# A minibinder against phosphinothricin acetyltransferase, change by change

The starting design is a 64-residue helical minibinder that rests mainly its first and third helices against phosphinothricin acetyltransferase. All structures and outcomes here come from computation, not from measurements of binding.

Target sequence: MEEPPPPPPGPVPVPPAGTRVRNASADDAAACAAVYAPYVTGTATTFELQPPTPAQMAQRIAAAAAAHAWLVLEDGGRVVGYAYAVPYGARPAYRWSCEVSVYVDAGSRGRGAGRALYGALLARLAERGFRTATARMTVPNEASAALHRAMGFEPVGTFRRIGFKHGAWHDVTWLQRSLADGDDPPPDPR

Starting binder: MDYDNMTDAELAALYLQIREAIWKGESTEEYVEIFKKMSPETREKLLNFADFMNDSDFYFLFAR

Predicted structure:
Amino acid sequence: MEEPPPPPPGPVPVPPAGTRVRNASADDAAACAAVYAPYVTGTATTFELQPPTPAQMAQRIAAAAAAHAWLVLEDGGRVVGYAYAVPYGARPAYRWSCEVSVYVDAGSRGRGAGRALYGALLARLAERGFRTATARMTVPNEASAALHRAMGFEPVGTFRRIGFKHGAWHDVTWLQRSLADGDDPPPDPR
Amino acid sequence: MDYDNMTDAELAALYLQIREAIWKGESTEEYVEIFKKMSPETREKLLNFADFMNDSDFYFLFAR
């Protein structure tokens, strides 16, 4: 007799009305690049200096989707935001630790998109067997701080004057949260 | 095998196969020789995967 499947993870935040969260494919690369580019050119939210092309974004989607996850939020069939995970670091001992990121189109901010994307992403990573999520944010950024706090992240520390962009030095706060409990030693992520 | 005609998804899968072999302590010499035979464009894609995936060990092994 097989054991019943485990209960589903705890509640994932409901996406805004008329939207849905789904896996990205290469076809989403141009839309994701368009969401990201204003953050690159107009802010210090990311320390990249040149926006990736759609082709470069497709490569990033392929890498994260294969190993971790890349999710998009659709609003009426249009991609208005995305979230993804990469490994925290190279060493095999970090195998169960992720770094997560989220970007939402300026016209769609403040309506729960970030919570919906992060909620789905973190649940997906927990289901795959990852144990810890990390994030970083350039500070000050109250919207990002509120989002990360709402998603259960707690600050680890702040690097001061760690990056220089647009004629100024910037501070970066690192945050973490647990994704799942489990046996030790942990099974490899799936 | 024609690595230069692989899709991004196929190359990402190859990258992960190589990374897992490295983590298991398998010999990488065969993968290094295969990497040297790829076009510059294909090699750049694999190194960009490693960079994006925070995989400095892959990068240093294959970028030499």

Along the binder's first helix, Asp8, Ala12 and Leu16 follow a target helix from Gln59 to Ala67. Further on, Glu20 forms a salt bridge with target Arg95, and Trp23 lies against target Pro92 and Arg95. From the third helix, Phe49, Phe52 and Met53 cover a largely nonpolar patch, with Phe52 among target Arg60, Trp70, Tyr84 and Val86. Binder Asn54 hydrogen-bonds to target Pro87, Ala90 and Glu99, and binder Asp57 pairs with target Arg91.

Every change is made in the binder. Each variant is compared with the parent, the best design up to that point.

## Phenylalanine 52 to leucine, aspartate 57 to glutamate

This pair is predicted to be strongly deleterious, and the variant cannot be placed reliably on the target. Leucine is hydrophobic but lacks the flat ring that meets target Trp70 and Tyr84. Glutamate keeps the charge that pairs with target Arg91, on a longer arm. Losing the ring seems the greater disruption, though the effects cannot be separated.

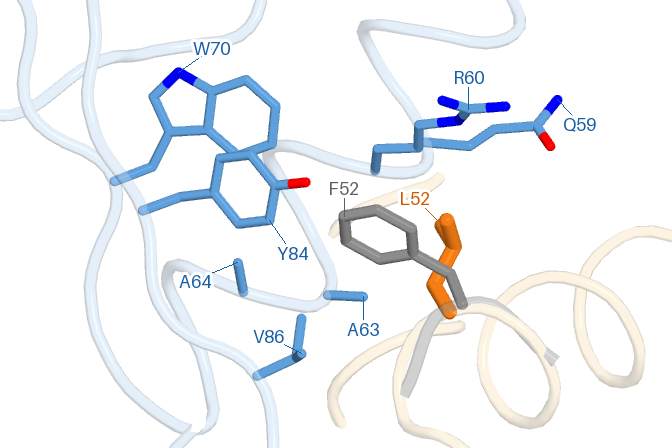
Phenylalanine 52 (gray) to leucine (orange), overlaid on the parent's pose, with target residues including Arg60, Trp70, Tyr84 and Val86 in blue. Dashes in these pictures mark polar contacts in a single prediction; the description keeps to bonds found in a majority of the models.

## Glutamate 20 to leucine, phenylalanine 52 to asparagine

Predicted affinity is far lower, and no dependable binding mode emerges. Leucine cannot form the salt bridge with target Arg95, while asparagine offers a small polar amide to a site that held an aromatic ring. The starting design remains the parent.

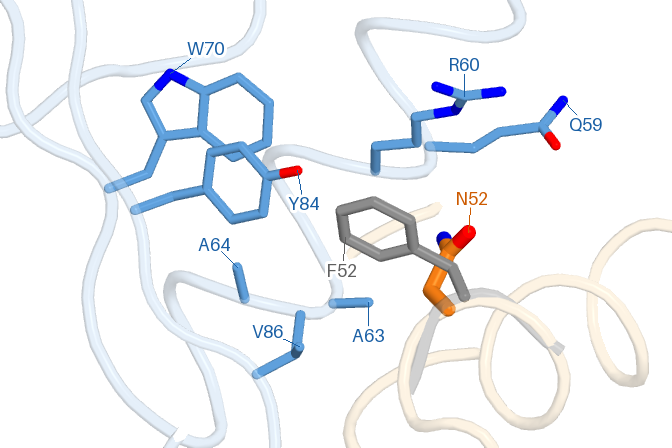
Phenylalanine 52 to asparagine, overlaid on the parent's pose near target Trp70, Tyr84 and Val86.

## Aspartate 8 to leucine, tryptophan 23 to methionine

These changes are expected to help, and the variant becomes the parent. Where Asp8 met only target Gln59, leucine also reaches Ala58, plausibly a better match for that small nonpolar neighbor. Met23 stays against target Arg95 but gives up Pro92. Elsewhere, binder Asn48 gains a hydrogen bond to target Gln59, and binder Met53 reaches target Ala64. Either change could be responsible for the gain.

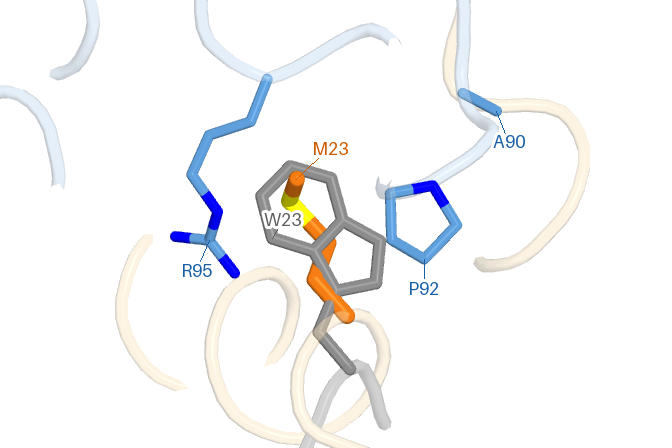
Tryptophan 23 to methionine beside target Ala90, Pro92 and Arg95.

## Lysine 24 to glutamate, lysine 45 to methionine, phenylalanine 52 to tyrosine

The combination is predicted to destabilize the complex severely, leaving its arrangement uncertain. Both lysines are peripheral in the parent, with Lys24 grazing target Arg95 and Asp188, and Lys45 grazing Gln59. Tyrosine adds a hydroxyl to a closely surrounded ring, which makes it the likeliest cause, although the altered charges may also matter.

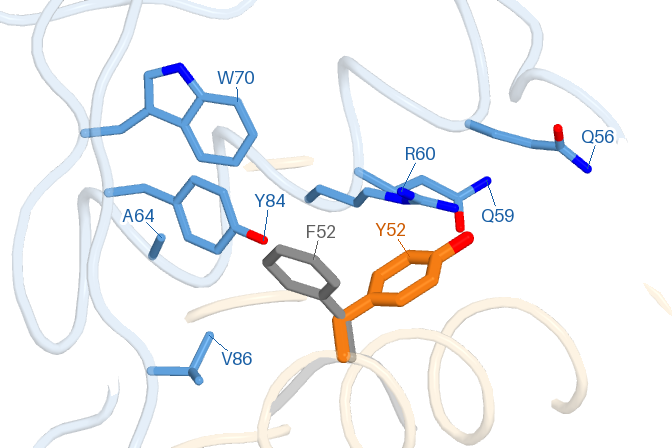
Phenylalanine 52 to tyrosine among target Arg60, Trp70, Tyr84 and Val86.

## Glutamate 20 to lysine, phenylalanine 52 to tryptophan, asparagine 54 to threonine

Together these are expected to hurt badly, and the model finds no convincing placement. Lysine reverses the charge facing target Arg95, and threonine replaces the loop side chain that bonds to the backbone of target Pro87. Tryptophan remains aromatic but may be too large for the space that phenylalanine fills.

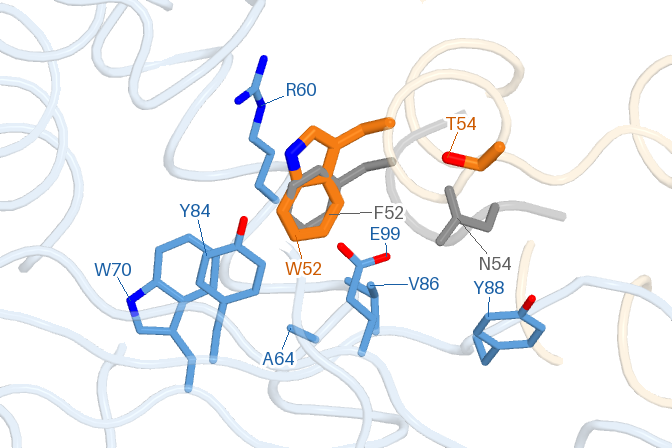
Phenylalanine 52 to tryptophan and asparagine 54 to threonine, with target Trp70, Tyr84, Val86 and Glu99.

## Leucine 16 to methionine, arginine 19 to lysine, glutamate 20 to aspartate

Although each change is conservative, predicted affinity is lower. Met16 touches target Ala66 as well as Ala67, but Lys19 loses arginine's faint contact with target His68 and Pro87. Asp20, probably too short, no longer pairs with target Arg95, and binder Asn54 loses its backbone hydrogen bond to target Ala90. The added packing apparently does not offset these losses, so the parent is kept.

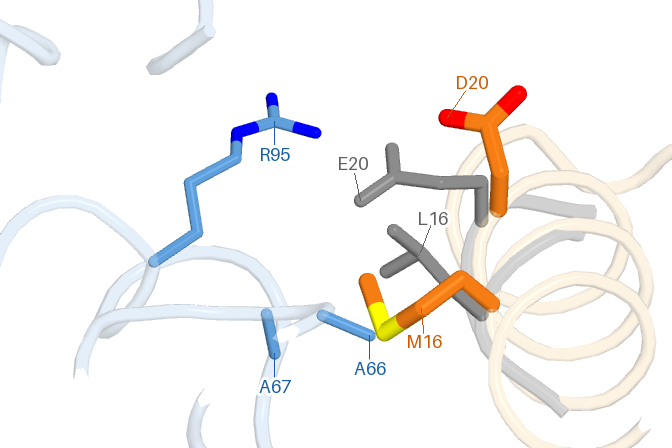
Leucine 16 to methionine and glutamate 20 to aspartate, with target Ala66, Ala67 and Arg95.

## Leucine 16 to threonine, glutamate 20 to arginine, asparagine 54 to glycine

This set is predicted to be beneficial and is carried forward. The smaller Thr16 still meets target Ala67. Arg20 abandons the salt bridge and lies along target Arg190, despite the like charge of target Arg128 nearby. Gly54 gives up asparagine's hydrogen bonds and only brushes target Ala90, while binder Met53 gains target His68.

Glycine may let the loop relax and Met53 settle, but no change is tested alone. The result does show that the design can do without the Arg95 salt bridge and the Asn54 hydrogen bonds.

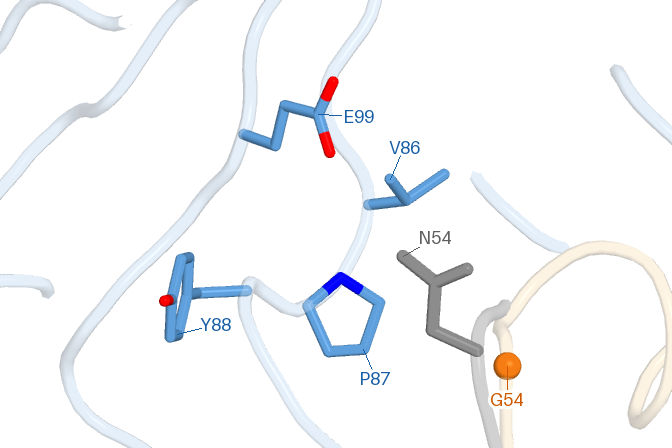
Asparagine 54 to glycine near target Val86, Pro87, Tyr88 and Glu99.

## Leucine 8 to aspartate, tyrosine 31 to phenylalanine, serine 56 to arginine

The variant is predicted to destabilize the complex and is set aside. Leu8 sits against target Ala58, Gln59 and Ala62, which aspartate only skims. Position 31, in the second helix, stays clear of the target, and position 56 remains marginal. Binder Met23 also loses target Arg95, and Met53 loses Ala64 and His68. Together with the earlier gain, this suggests that leucine suits position 8 better than aspartate.

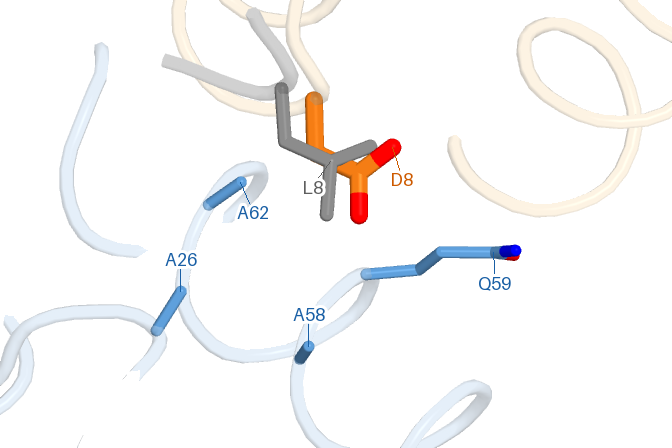
Leucine 8 to aspartate facing target Ala58, Gln59 and Ala62.

## Threonine 7 to serine, valine 32 to lysine, aspartate 57 to leucine

Predicted affinity is higher, making this the new parent. Positions 7 and 32 have no lasting target contact before or after. Asp57, in the fourth helix, is by now only loosely near target Ala90 and Pro92, and leucine merely grazes Ala90. The contacts do not explain the improvement.

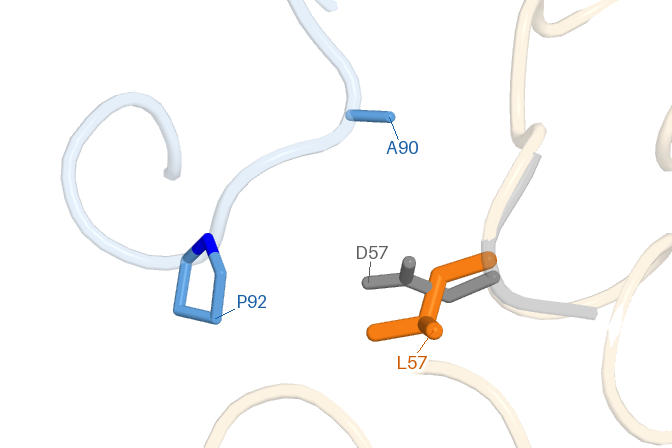
Aspartate 57 to leucine near target Ala90 and Pro92.

## Arginine 19 to tyrosine, methionine 53 to leucine, tyrosine 59 to isoleucine

These changes are predicted to be about neutral, so the parent stays. Leu53 retains target Ala63, Val86 and Pro87 but misses Ala64 and His68, which the longer methionine reaches. Tyr19 remains at the fringe, binder position 59 makes no steady contact, and Thr16 slips off target Ala66. Position 53 appears to tolerate another aliphatic side chain, at least in this combination.

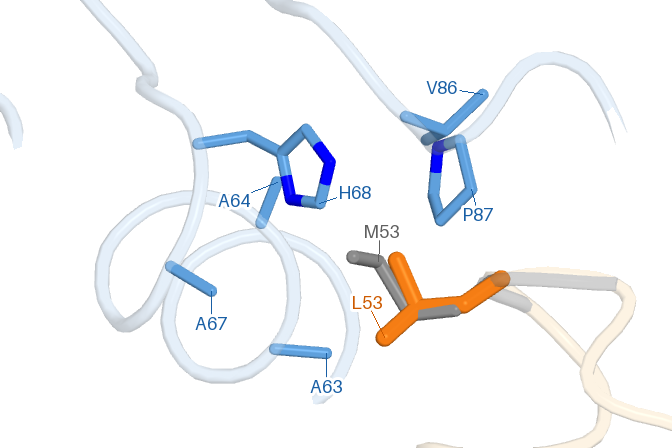
Methionine 53 to leucine among target Ala63, Ala64, His68, Val86 and Pro87.

## Threonine 16 to tryptophan, arginine 19 to tryptophan, aspartate 55 to leucine

A large drop in affinity is predicted. Despite its size, Trp16 touches only target Ala67, where threonine also meets Ala66, and Trp19 finds no steady partner. Other shifts look favorable: Leu55 settles on target Ala90, binder Asn48 lies against target Gln59, and Arg20 is no longer near target Arg128. The bulky rings may fit poorly, but the contacts alone do not account for so large a loss.

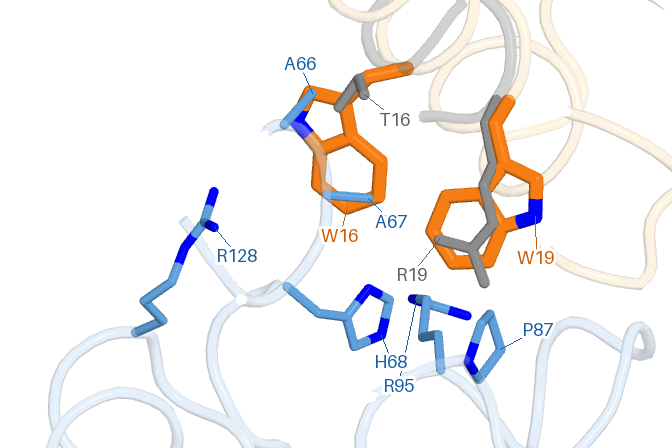
Threonine 16 and arginine 19 to tryptophan, with target Ala66, Ala67, His68 and Pro87.

## Leucine 8 to glutamine, alanine 9 to methionine, serine 56 to phenylalanine

This trio is expected to hurt greatly and yields no trustworthy model of the complex. Glutamine puts a polar group where leucine covers target Ala58 and Gln59. The other changes add bulk at positions with little or no target contact, so any of them could contribute.

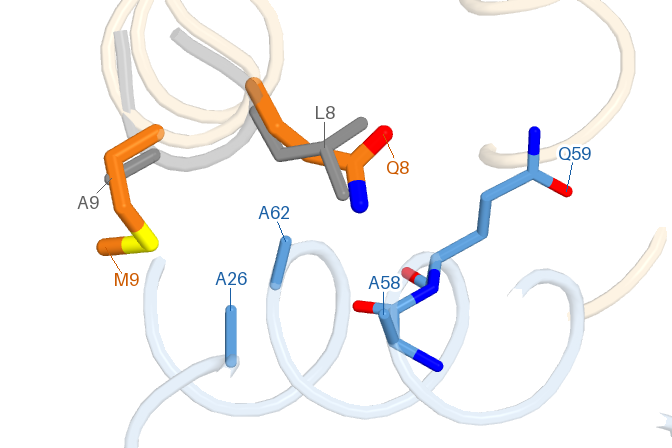
Leucine 8 to glutamine and alanine 9 to methionine, near target Ala58, Gln59 and Ala62.

## Phenylalanine 49 to leucine, phenylalanine 52 to tyrosine, aspartate 55 to glycine

The variant is predicted to be highly deleterious, with no well-defined docking. Leucine removes the ring lying across target Gln59 and Ala63, tyrosine again brings a hydroxyl toward the target's aromatic patch, and glycine may loosen the loop near target Ala90. Altering both rings probably undermines the third helix's fit.

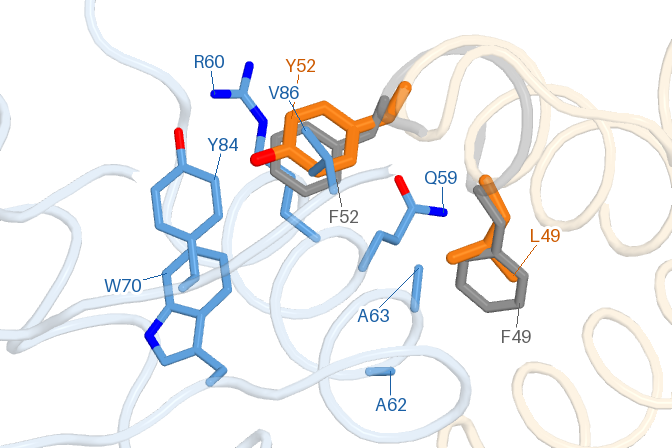
Phenylalanine 52 to tyrosine and phenylalanine 49 to leucine, with target Gln59, Ala63, Trp70 and Tyr84.

## Leucine 8 to valine, phenylalanine 49 to aspartate, aspartate 55 to glutamate

Predicted affinity falls sharply, and the binder's position is unresolved. Valine has less reach toward target Ala58 and Gln59, while glutamate only lengthens a peripheral side chain. Aspartate at position 49 is the most drastic change, since it would set a charge against target Ala63 in place of a nonpolar ring.

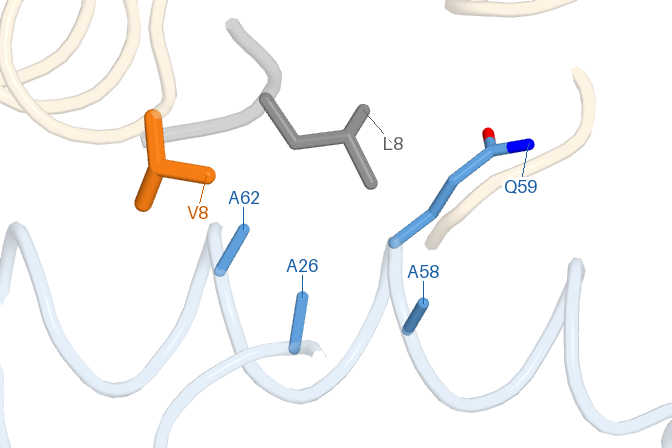
Leucine 8 to valine, overlaid on the parent's pose beside target Ala58, Gln59 and Ala62.

## Alanine 9 to serine, phenylalanine 52 to tyrosine, leucine 57 to threonine

These changes are predicted to destabilize the complex greatly. Tyr52 keeps target Arg60 and Val86 but loses Trp70 and Tyr84. Binder Met53 also lets go of target Ala64 and His68, and Thr16 of Ala66. Since positions 9 and 57 scarcely engage the target, the likeliest reading is that the hydroxyl keeps the ring from seating, and neighboring contacts suffer with it.

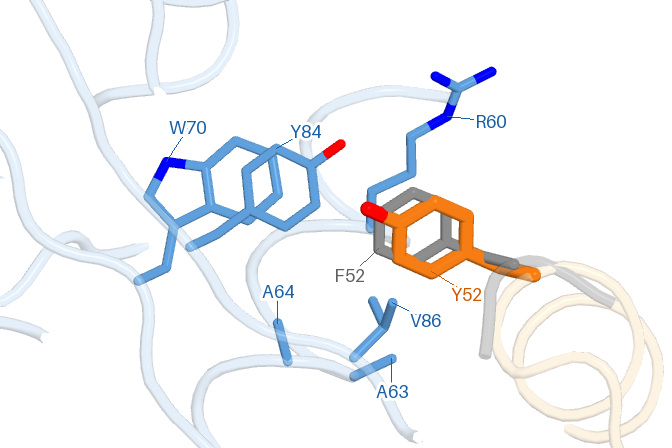
Phenylalanine 52 to tyrosine, with target Arg60, Trp70, Tyr84 and Val86.

## The final design

The best design overall is the parent formed by threonine 7 to serine, valine 32 to lysine and aspartate 57 to leucine. It also inherits Leu8, Thr16, Arg20, Met23 and Gly54. Its predicted affinity is far higher than the starting design's, and its interface is modelled with confidence.

Final binder: MDYDNMSLAELAALYTQIRRAIMKGESTEEYKEIFKKMSPETREKLLNFADFMGDSLFYFLFAR

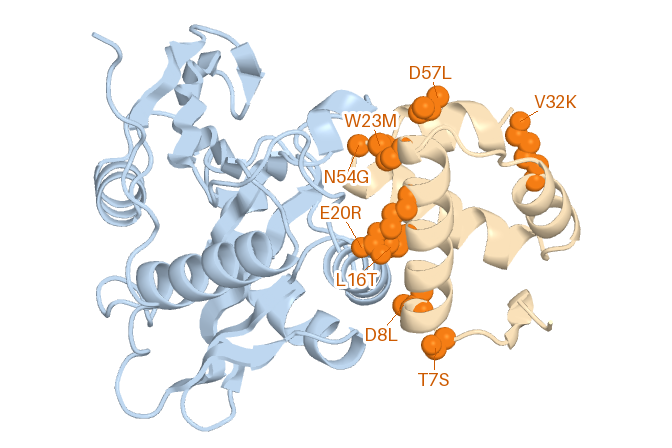
The final complex, with the target pale blue, the binder pale orange and side chains that differ from the start as orange spheres.

## What this target wants from a binder

The predictions favor a nonpolar core on the binder's third helix. Phe52 belongs among target Arg60, Trp70, Tyr84 and Val86: every variant replacing it with leucine, asparagine, tyrosine or tryptophan fares far worse, though always alongside other changes. Phe49, over target Gln59 and Ala63, also looks worth keeping. Position 53 suits methionine or leucine against target Ala63, Val86 and Pro87, and Asn48 adds a hydrogen bond to target Gln59.

On the first helix, the models favor leucine at position 8 and the compact Ala12 and Thr16 along the target's alanine-rich helix. At the edge, Met23 meets target Pro92 and Arg95, and Arg20 hydrogen-bonds to the backbone of target Arg190. The starting salt bridges and Asn54 hydrogen bonds appear dispensable.

The predictions argue against replacing either core phenylalanine, putting a polar residue at position 8, or placing tryptophans at positions 16 and 19 together.